# Shaping an antibody Fv against a putative PAS/PAC sensor protein

This site on a putative PAS/PAC sensor protein poses a problem of mixed chemistry. Its helices carry acidic and basic side chains close together, while nearby strands offer nonpolar ones. A binder has to accommodate both kinds of charge and offset the cost of displacing the water around them.

Every structure and binding outcome described here is a computed prediction, and none comes from a laboratory measurement.

Target sequence: MTDFFKQMIEKTSDGIMYVSVDGTIQYWNRGCELIFGISAKQAIGENLDIIIPERHRERHWTGFNKTARTGESAYADKMLSVPALSASGEKLVIEFSMQMIEEGGEVVGFSSIVRNITEKRGK

Starting Fv: VH: EVQLVQSGAEVKKPGASVKVSCKASGYTFTGYYMHWVRQAPGQGLEWIGYIIPRDGDTTYRRKFQGRVTMTADTSTSTVYMELSSLRSEDTAVYYCARSSDDSIGFAYWGQGTLVTVSS VL: DVQVTQSPSSLSASVGDRVTITCRSSQSLLDENGKDGLSWYLHKPGKAPQLLIYEGSNRASGVPDRFSGSGSGTDFTLTISSLQPEDFATYYCQQEWDSLYTFGQGTKVEIK

Predicted structure:
């Protein structure tokens, strides 16, 4: 039964990840490996900064911290486009959605579905 | 309430170093960058750099690279900025600053620390 | 590096005047989400700077509504609709697009 859901998550070409409230990567599916060129073994335990261009990092964390603090996100149910980095330092444009994960009324982390749209935006 | 409290004024001779502290309270210290900004007499505001307290990573404006060092002590929620090889043009008020809760505009500032460099 | 230039460098005005200060960036500050990486500050000698406007046009908490920010991309304007005695100060724009957080040169608003 749980294998069905694991297969759905691991067989999609979309990236699926889970990060804790401090930004630590805790889940990284095959889609993320394909999009970012970073294996799950390399990504899990790292901070999400590894895919965020330096110039965008403080702005990203301000929004992330606000969502974690308030339990409210202006981005719920929306797809947003942002720059990102691959393992080789290549610039990507990704489209993502973000879902808060709560436990006992507290935000404990965020899941995200990610798609690489670099070629659509680059052209 | 967010508060940033800086160490007191310093008088130094050229060639010396100064270390200014900024003690943070009222928020999760490791959740936000800490910036340093200075203003010399008759001059505008000048961004020096930032430190990320979570991991100690820093970025400095090029003109300060090699002379400035920022550190953070998470056990005391305190950031330090050390400026070495002081010159008279380093005479300034030095501020620590943090972003607002909603954006990266600097909403929270320390009271400022006057550093005077004179022979 | 991204640079921002303010105009004018100084101006003289009377209480009640409408004051306009401009900030021009060497490149667009607009991000992929439609937010401009541009803030405005007020600074008086002996006091810490005060955030007035963030993201080009949003008034910071506690800032009077006579202050407004406008513009997008490369050209930004701070407007004080009716200057008050406490508004004589130096005003700075700051870019926050490239993680180097560059301030403009400042615009001194003086009593005349």
């Amino acid at each position: 039964m749980t294998d069905f859901f694991k297969q759905m998550i691991e067989k999609t070409s979309d990236g699926i990840m889970y990060v804790s409230v401090d930004g630590t990567i805790q889940y990284w599916n095959r889609g993320c490996e394909l999009i970012f060129g970073i294996s799950a073994k390399q990504a899990i335990g790292e901070n999400l900064d590894i895919i965020i261009p330096e110039r965008h990092r403080e702005r990203h964390w301000t929004g992330f911290n606000k969502t974690a603090r308030t339990g409210e996100s202006a981005y719920a149910d929306k797809m947003l486009s942002v720059p990102a980095l691959s393992a080789s330092g290549e610039k990507l444009v990704i489209e993502f959605s973000m879902q808060m994960i709560e436990e006992g009324g507290e935000v404990v982390g965020f899941s995200s579905i990610v798609r690489n749209i670099t070629e659509k935006r680059g052209k | 309430e967010v508060q940033l409290v800086q160490s007191g004024a310093e008088v130094k001779k050229p060639g010396a170093s100064v270390k200014v502290s900024c003690k943070a309270s009222g928020y999760t210290f490791t959740g936000y960058y800490m910036h340093w900004v200075r203003q010399a007499p008759g001059q505008g505001l000048e961004w020096i750099g930032y430190i990320i307290p979570r991991d100690g990573d820093t970025t400095y404006r090029r003109k300060f690279q090699g002379r400035v060092t920022m550190t953070a002590d998470t056990s005391t929620s305190t950031v330090y900025m050390e400026l070495s090889s002081l010159r008279s043009e380093d005479t300034a008020v030095y501020y620590c600053a943090r972003s607002s809760d909603d954006s990266i505009g600097f909403a929270y500032w320390g009271q400022g620390t006057l550093v005077t460099v004179s022979s | 590096d991204v640079q921002v230039t303010q105009s004018p460098s100084s101006l003289s005005a009377s209480v009640g005047d409408r004051v306009t200060i401009t900030c021009r960036s060497s490149q667009s500050l607009l991000d992929e989400n439609g937010k401009d990486g541009l803030s405005w500050y007020l600074h008086k000698p002996g006091k810490a700077p005060q955030l007035l406007i963030y993201e080009g046009s949003n008034r910071a908490s506690g800032v009077p509504d006579r202050f407004s920010g406008s513009g997008s991309g490369t050209d930004f304007t701070l407007t004080i609709s009716s200057l008050q005695p406490e508004d004589f100060a130096t005003y700075y724009c700051q870019q926050e697009w490239d993680s180097l957080y560059t301030f403009g040169q400042g615009t001194k608003v003086e009593i005349k």

HC and LC mark the binder's heavy and light chains, and residues without a prefix belong to the target. Numbering runs sequentially along each chain and follows no antibody scheme. Each variant is built on, and compared with, the current lead, meaning the best design so far.

## The CDR3 loops and the charged helices

Q: What does LC D98E, in CDR-L3, do to the starting design?

A: Predicted binding is weaker, so the swap is dropped. The aspartate only grazes R55, and the glutamate variant cannot be placed reliably on the target. The contacts leave the loss unexplained.

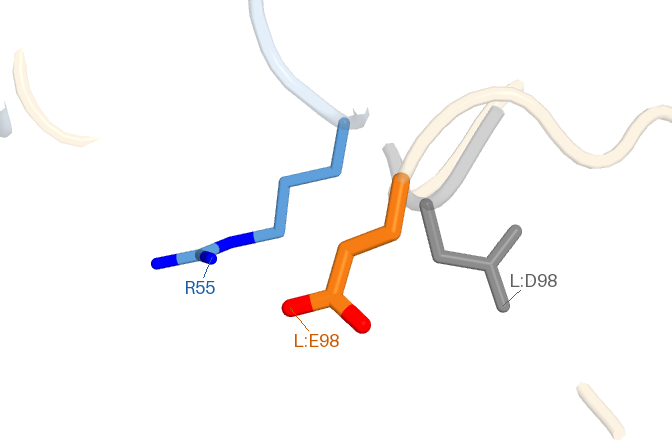
LC D98E is shown near target R55, with the old side chain gray, the new one orange and target residues blue, as in all close-ups. Here and below, any dashes link polar atoms that lie close in one sampled model; only those that persist from model to model count as bonds in the text.

Q: How does the same lengthening fare in CDR-H3, as HC D102E?

A: Predicted binding is essentially unchanged, and the starting design remains the current lead. Either acid rests against K66 and forms a salt bridge with it, which suggests that the flexible lysine accommodates the extra methylene.

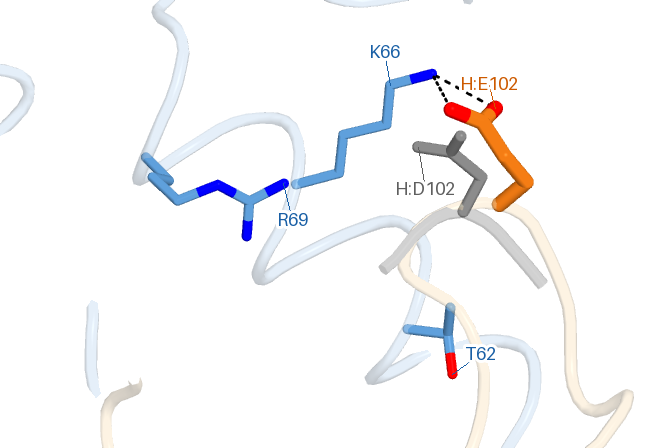
HC D102E is shown with target T62, K66 and R69.

Q: What follows from LC S99G, in CDR-L3?

A: The swap is predicted to diminish binding and is set aside. Serine lies against R55, whereas the glycine variant has no dependable modelled position. Removing the side chain may cost that contact or loosen the loop.

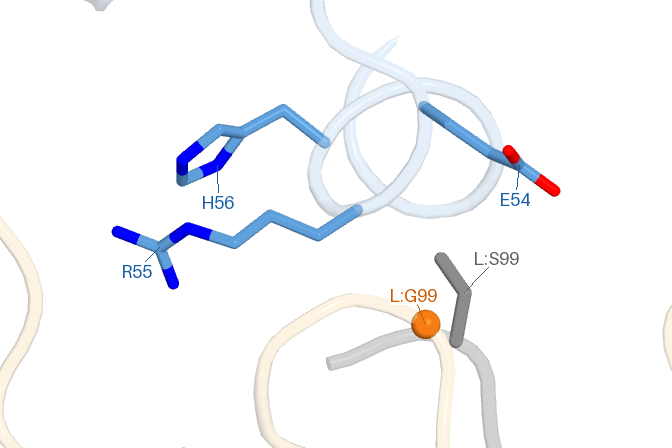
LC S99G is shown with target E54, R55 and H56.

Q: What if LC S99G comes together with LC Y101R in the same loop?

A: Predicted binding stays about level with the current lead, and neither swap is kept. LC G99 makes a backbone-to-backbone hydrogen bond with R55, while LC R101 replaces the tyrosine's hydrogen bond to E58 with a salt bridge.

Elsewhere, LC E96 gains a salt bridge to R59, but LC W97 loses its packing against R55, and HC D57 comes close to the similarly charged E54. These gains and costs may cancel.

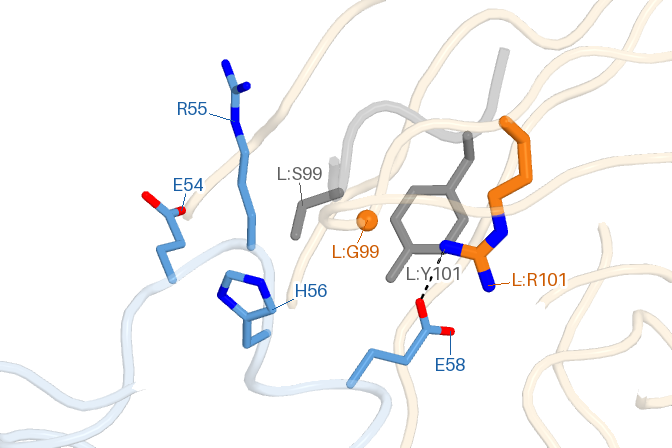
LC S99G and LC Y101R are shown with target E54, R55, H56 and E58.

## The CDR1 loops and their neighbours

Q: How does HC G31K, in CDR-H1, compare?

A: This variant is expected to be a stronger binder and becomes the current lead. Lysine preserves glycine's backbone hydrogen bond to N65 and adds packing against that helical residue, while LC S99 gains contact with E54. No new salt bridge appears, so the benefit probably comes from added contact surface.

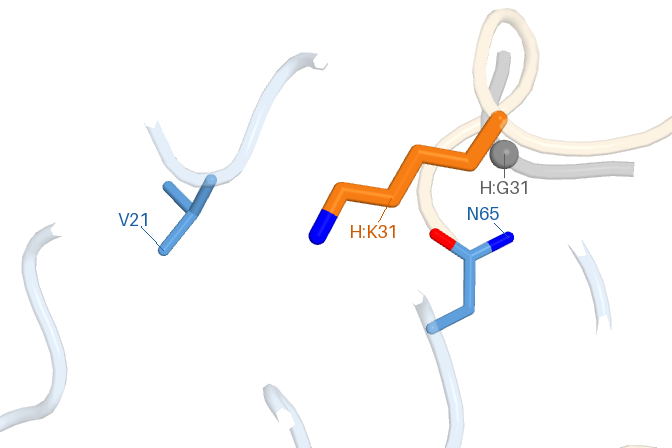
HC G31K is shown with target V21 and N65.

Q: What happens with HC S100N in CDR-H3 plus LC N33Y in CDR-L1?

A: Predicted binding is much weaker, and both swaps are discarded. In the current lead, HC S100 just brushes T62 and LC N33 hydrogen-bonds to the backbone of S81. The variant yields no trustworthy arrangement with the target. Larger side chains may crowd the interface, but neither swap can be blamed individually.

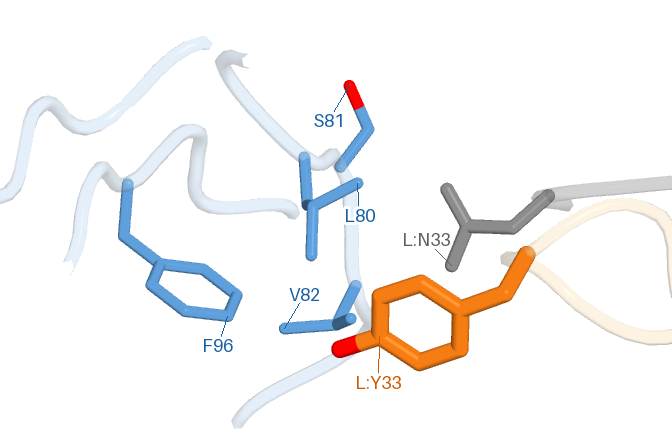
LC N33Y is shown with target L80, S81, V82 and F96, with the variant overlaid on the earlier design's pose.

Q: What is the effect of LC N33L on its own?

A: Leucine is predicted to boost binding and joins HC K31 in the current lead. The hydrogen bond to the S81 backbone gives way to packing against V82, and LC S99 eases away from E54. Covering nonpolar strand surface seems to be worth more here than a hydrogen bond that competes with water.

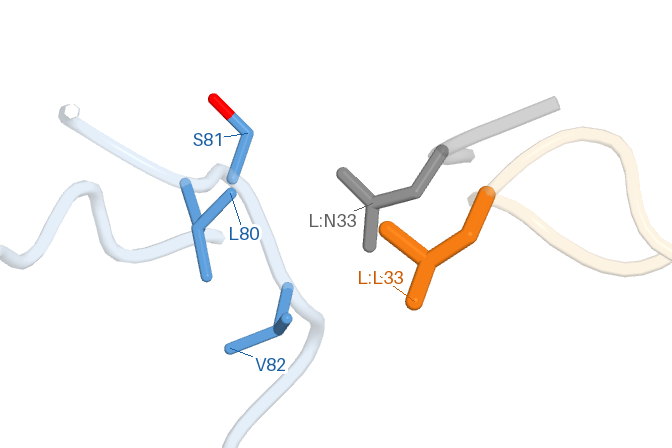
LC N33L is shown with target L80, S81 and V82.

## The CDR3 loops beside R55 and K66

Q: How does CDR-L3 respond to LC S99P?

A: The variant is expected to be a weaker binder, so serine stays. Serine only skims E54 and R55 in the current lead. Proline presses against R55, and HC D102 gains a salt bridge to K66, so the contacts do not explain the decline. One possibility is that proline constrains the loop's backbone unfavorably.

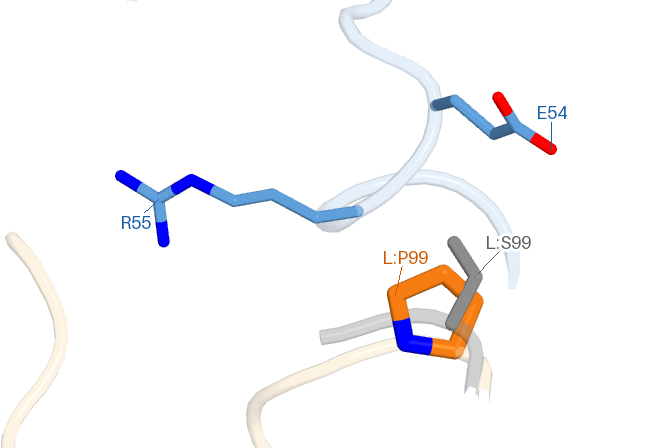
LC S99P is shown with target E54 and R55.

Q: What comes of pairing HC D102Y with HC S103Y in CDR-H3?

A: Together they are predicted to diminish binding sharply, and the current lead stands. HC D102 lies against K66 and forms a salt bridge with R69. Its replacement contacts K66 and T70 but gives up that bridge, although HC D101 picks one up with R69. HC position 103 scarcely reaches T62 as either residue.

Lost charge or added bulk could be responsible beside this basic stretch of helix, and the paired swaps do not separate the two.

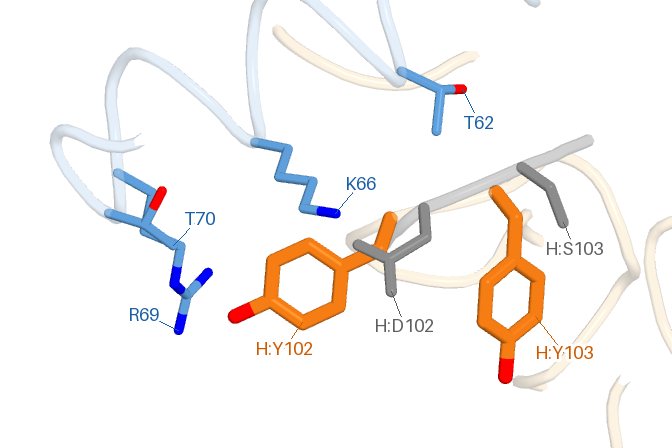
HC D102Y and HC S103Y are shown with target T62, K66, R69 and T70.

## CDR-H2 and the light-chain loops

Q: Where does HC R54Y, in CDR-H2, leave the design?

A: Predicted binding is weaker, and arginine is retained. Both side chains rest against N47, but only arginine forms a salt bridge with D49. New packing of HC Y33 against R57, and of LC L33 against Y75 and L80, apparently fails to make up for the lost charge pair.

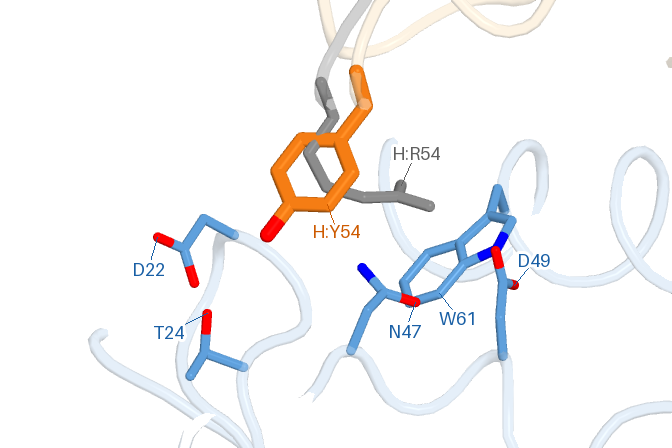
HC R54Y is shown with target D22, T24, N47, D49 and W61.

Q: What do LC D36N and LC G37L do together in CDR-L1?

A: Predicted binding is stronger, and both swaps enter the current lead. LC position 36 has no lasting target contact before or after. At LC position 37, leucine reaches R59 where glycine has no stable contact. LC L33 also gains packing against L80, while LC E96 loses a backbone hydrogen bond to R59.

Arginine's hydrocarbon stem is a plausible partner for leucine, though removing the neighbouring negative charge may contribute too.

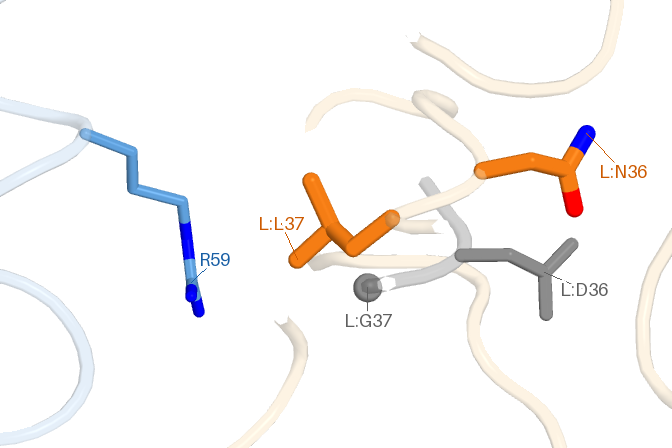
LC D36N and LC G37L are shown with target R59.

Q: How does HC R54K, which keeps the positive charge, fare?

A: Lysine is predicted to diminish binding and is not carried forward. Arginine's packing against N47 and salt bridge to D49 are replaced by a hydrogen bond to the backbone of D22. HC K31 also loses its packing against N65. Taken with the tyrosine result, this suggests that pairing with D49 depends on arginine's reach and shape as well as its charge.

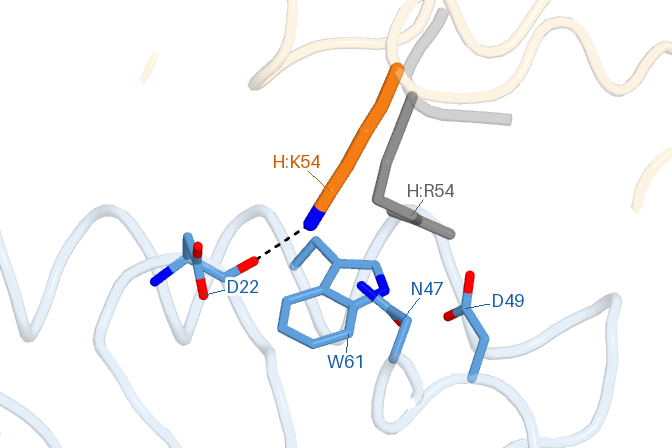
HC R54K is shown with target D22, N47, D49 and W61.

Q: What does LC S99G do in the current lead as it now stands?

A: This variant is expected to be a much weaker binder and is rejected. Serine sits against E54, whereas glycine makes only glancing contact with R55. HC T59 also loses its hydrogen bond to E54, although HC D101 gains a salt bridge with R69.

Serine may help organize both chains around E54. Glycine breaks even only in the earlier variant with LC Y101R, where other contacts may compensate.

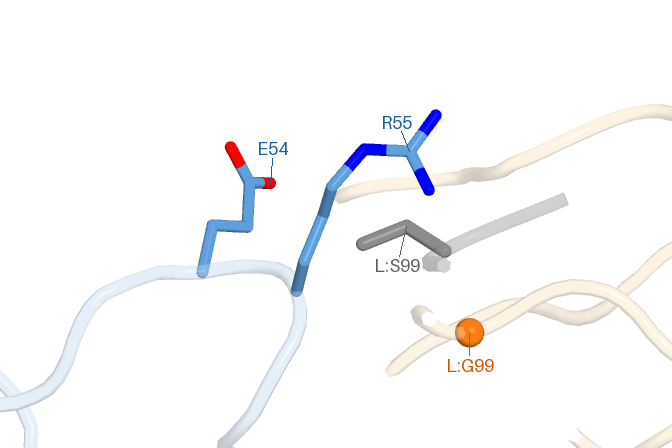
LC S99G is shown with target E54 and R55.

Q: What results from HC I52V combined with HC D55N in CDR-H2?

A: The pair is predicted to boost binding, and this variant becomes the current lead. Neither isoleucine nor valine at HC position 52 holds a persistent target contact. HC D55 sits near the likewise negative D49, while the neutral asparagine makes no regular contact. Relief of repulsion is a likely explanation, but neither swap is tested alone.

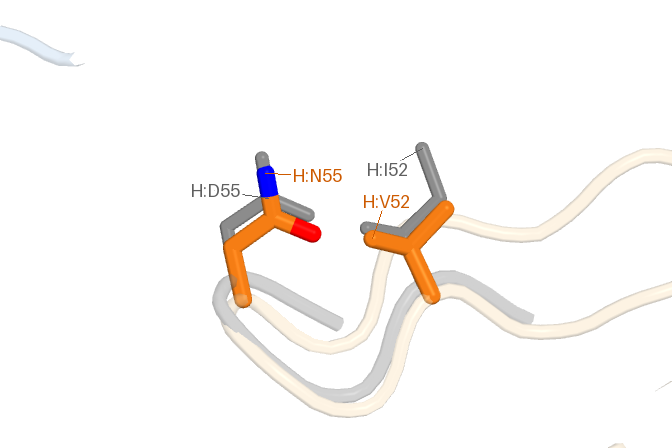
HC I52V and HC D55N are shown, with no target residue near enough to be drawn.

## The assembled interface

The best design overall carries HC G31K, HC I52V, HC D55N, LC N33L, LC D36N and LC G37L. Its predicted binding is much stronger than that of the starting design, and its interface is modelled with confidence.

Final Fv: VH: EVQLVQSGAEVKKPGASVKVSCKASGYTFTKYYMHWVRQAPGQGLEWIGYIVPRNGDTTYRRKFQGRVTMTADTSTSTVYMELSSLRSEDTAVYYCARSSDDSIGFAYWGQGTLVTVSS VL: DVQVTQSPSSLSASVGDRVTITCRSSQSLLDELGKNLLSWYLHKPGKAPQLLIYEGSNRASGVPDRFSGSGSGTDFTLTISSLQPEDFATYYCQQEWDSLYTFGQGTKVEIK

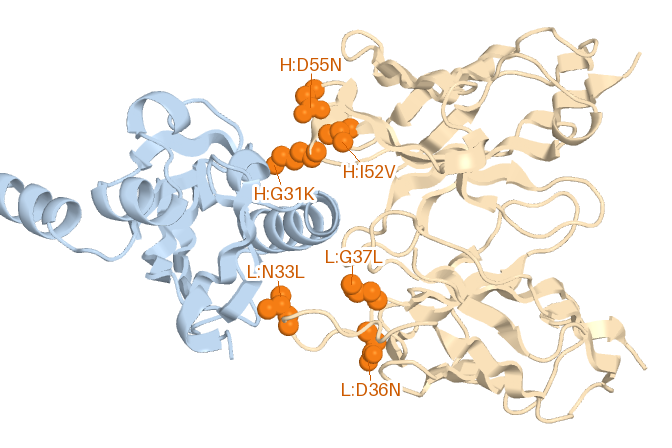
The whole final complex is shown with the target pale blue, the binder pale orange and side chains that differ from the start as orange spheres.

The predictions favor a polar core on the target's helices. HC H35 and LC Y101 hydrogen-bond to E58, and HC Y50 and HC T59 do the same with E54. Around them, HC Y33, HC I104 and LC W97 supply large side chains that cover R55, R57, E58 and R59. Most of these binder positions are never varied, so their roles rest on the modelled structure alone.

Favored designs also pair charges locally, with arginine at HC 54 facing D49, an acid at HC 102 beside K66 and R69, and LC E32 meeting R59. They add packing through lysine at HC 31 against N65, leucine at LC 33 against Y75 and L80, and leucine at LC 37, accompanied by LC N36, against R59.

The predictions argue against tyrosine or lysine at HC 54, proline or an unaccompanied glycine in place of LC S99, paired tyrosines at HC 102 and 103, and HC S100N combined with LC N33Y. An acid at HC 55, close to D49, is probably also best avoided.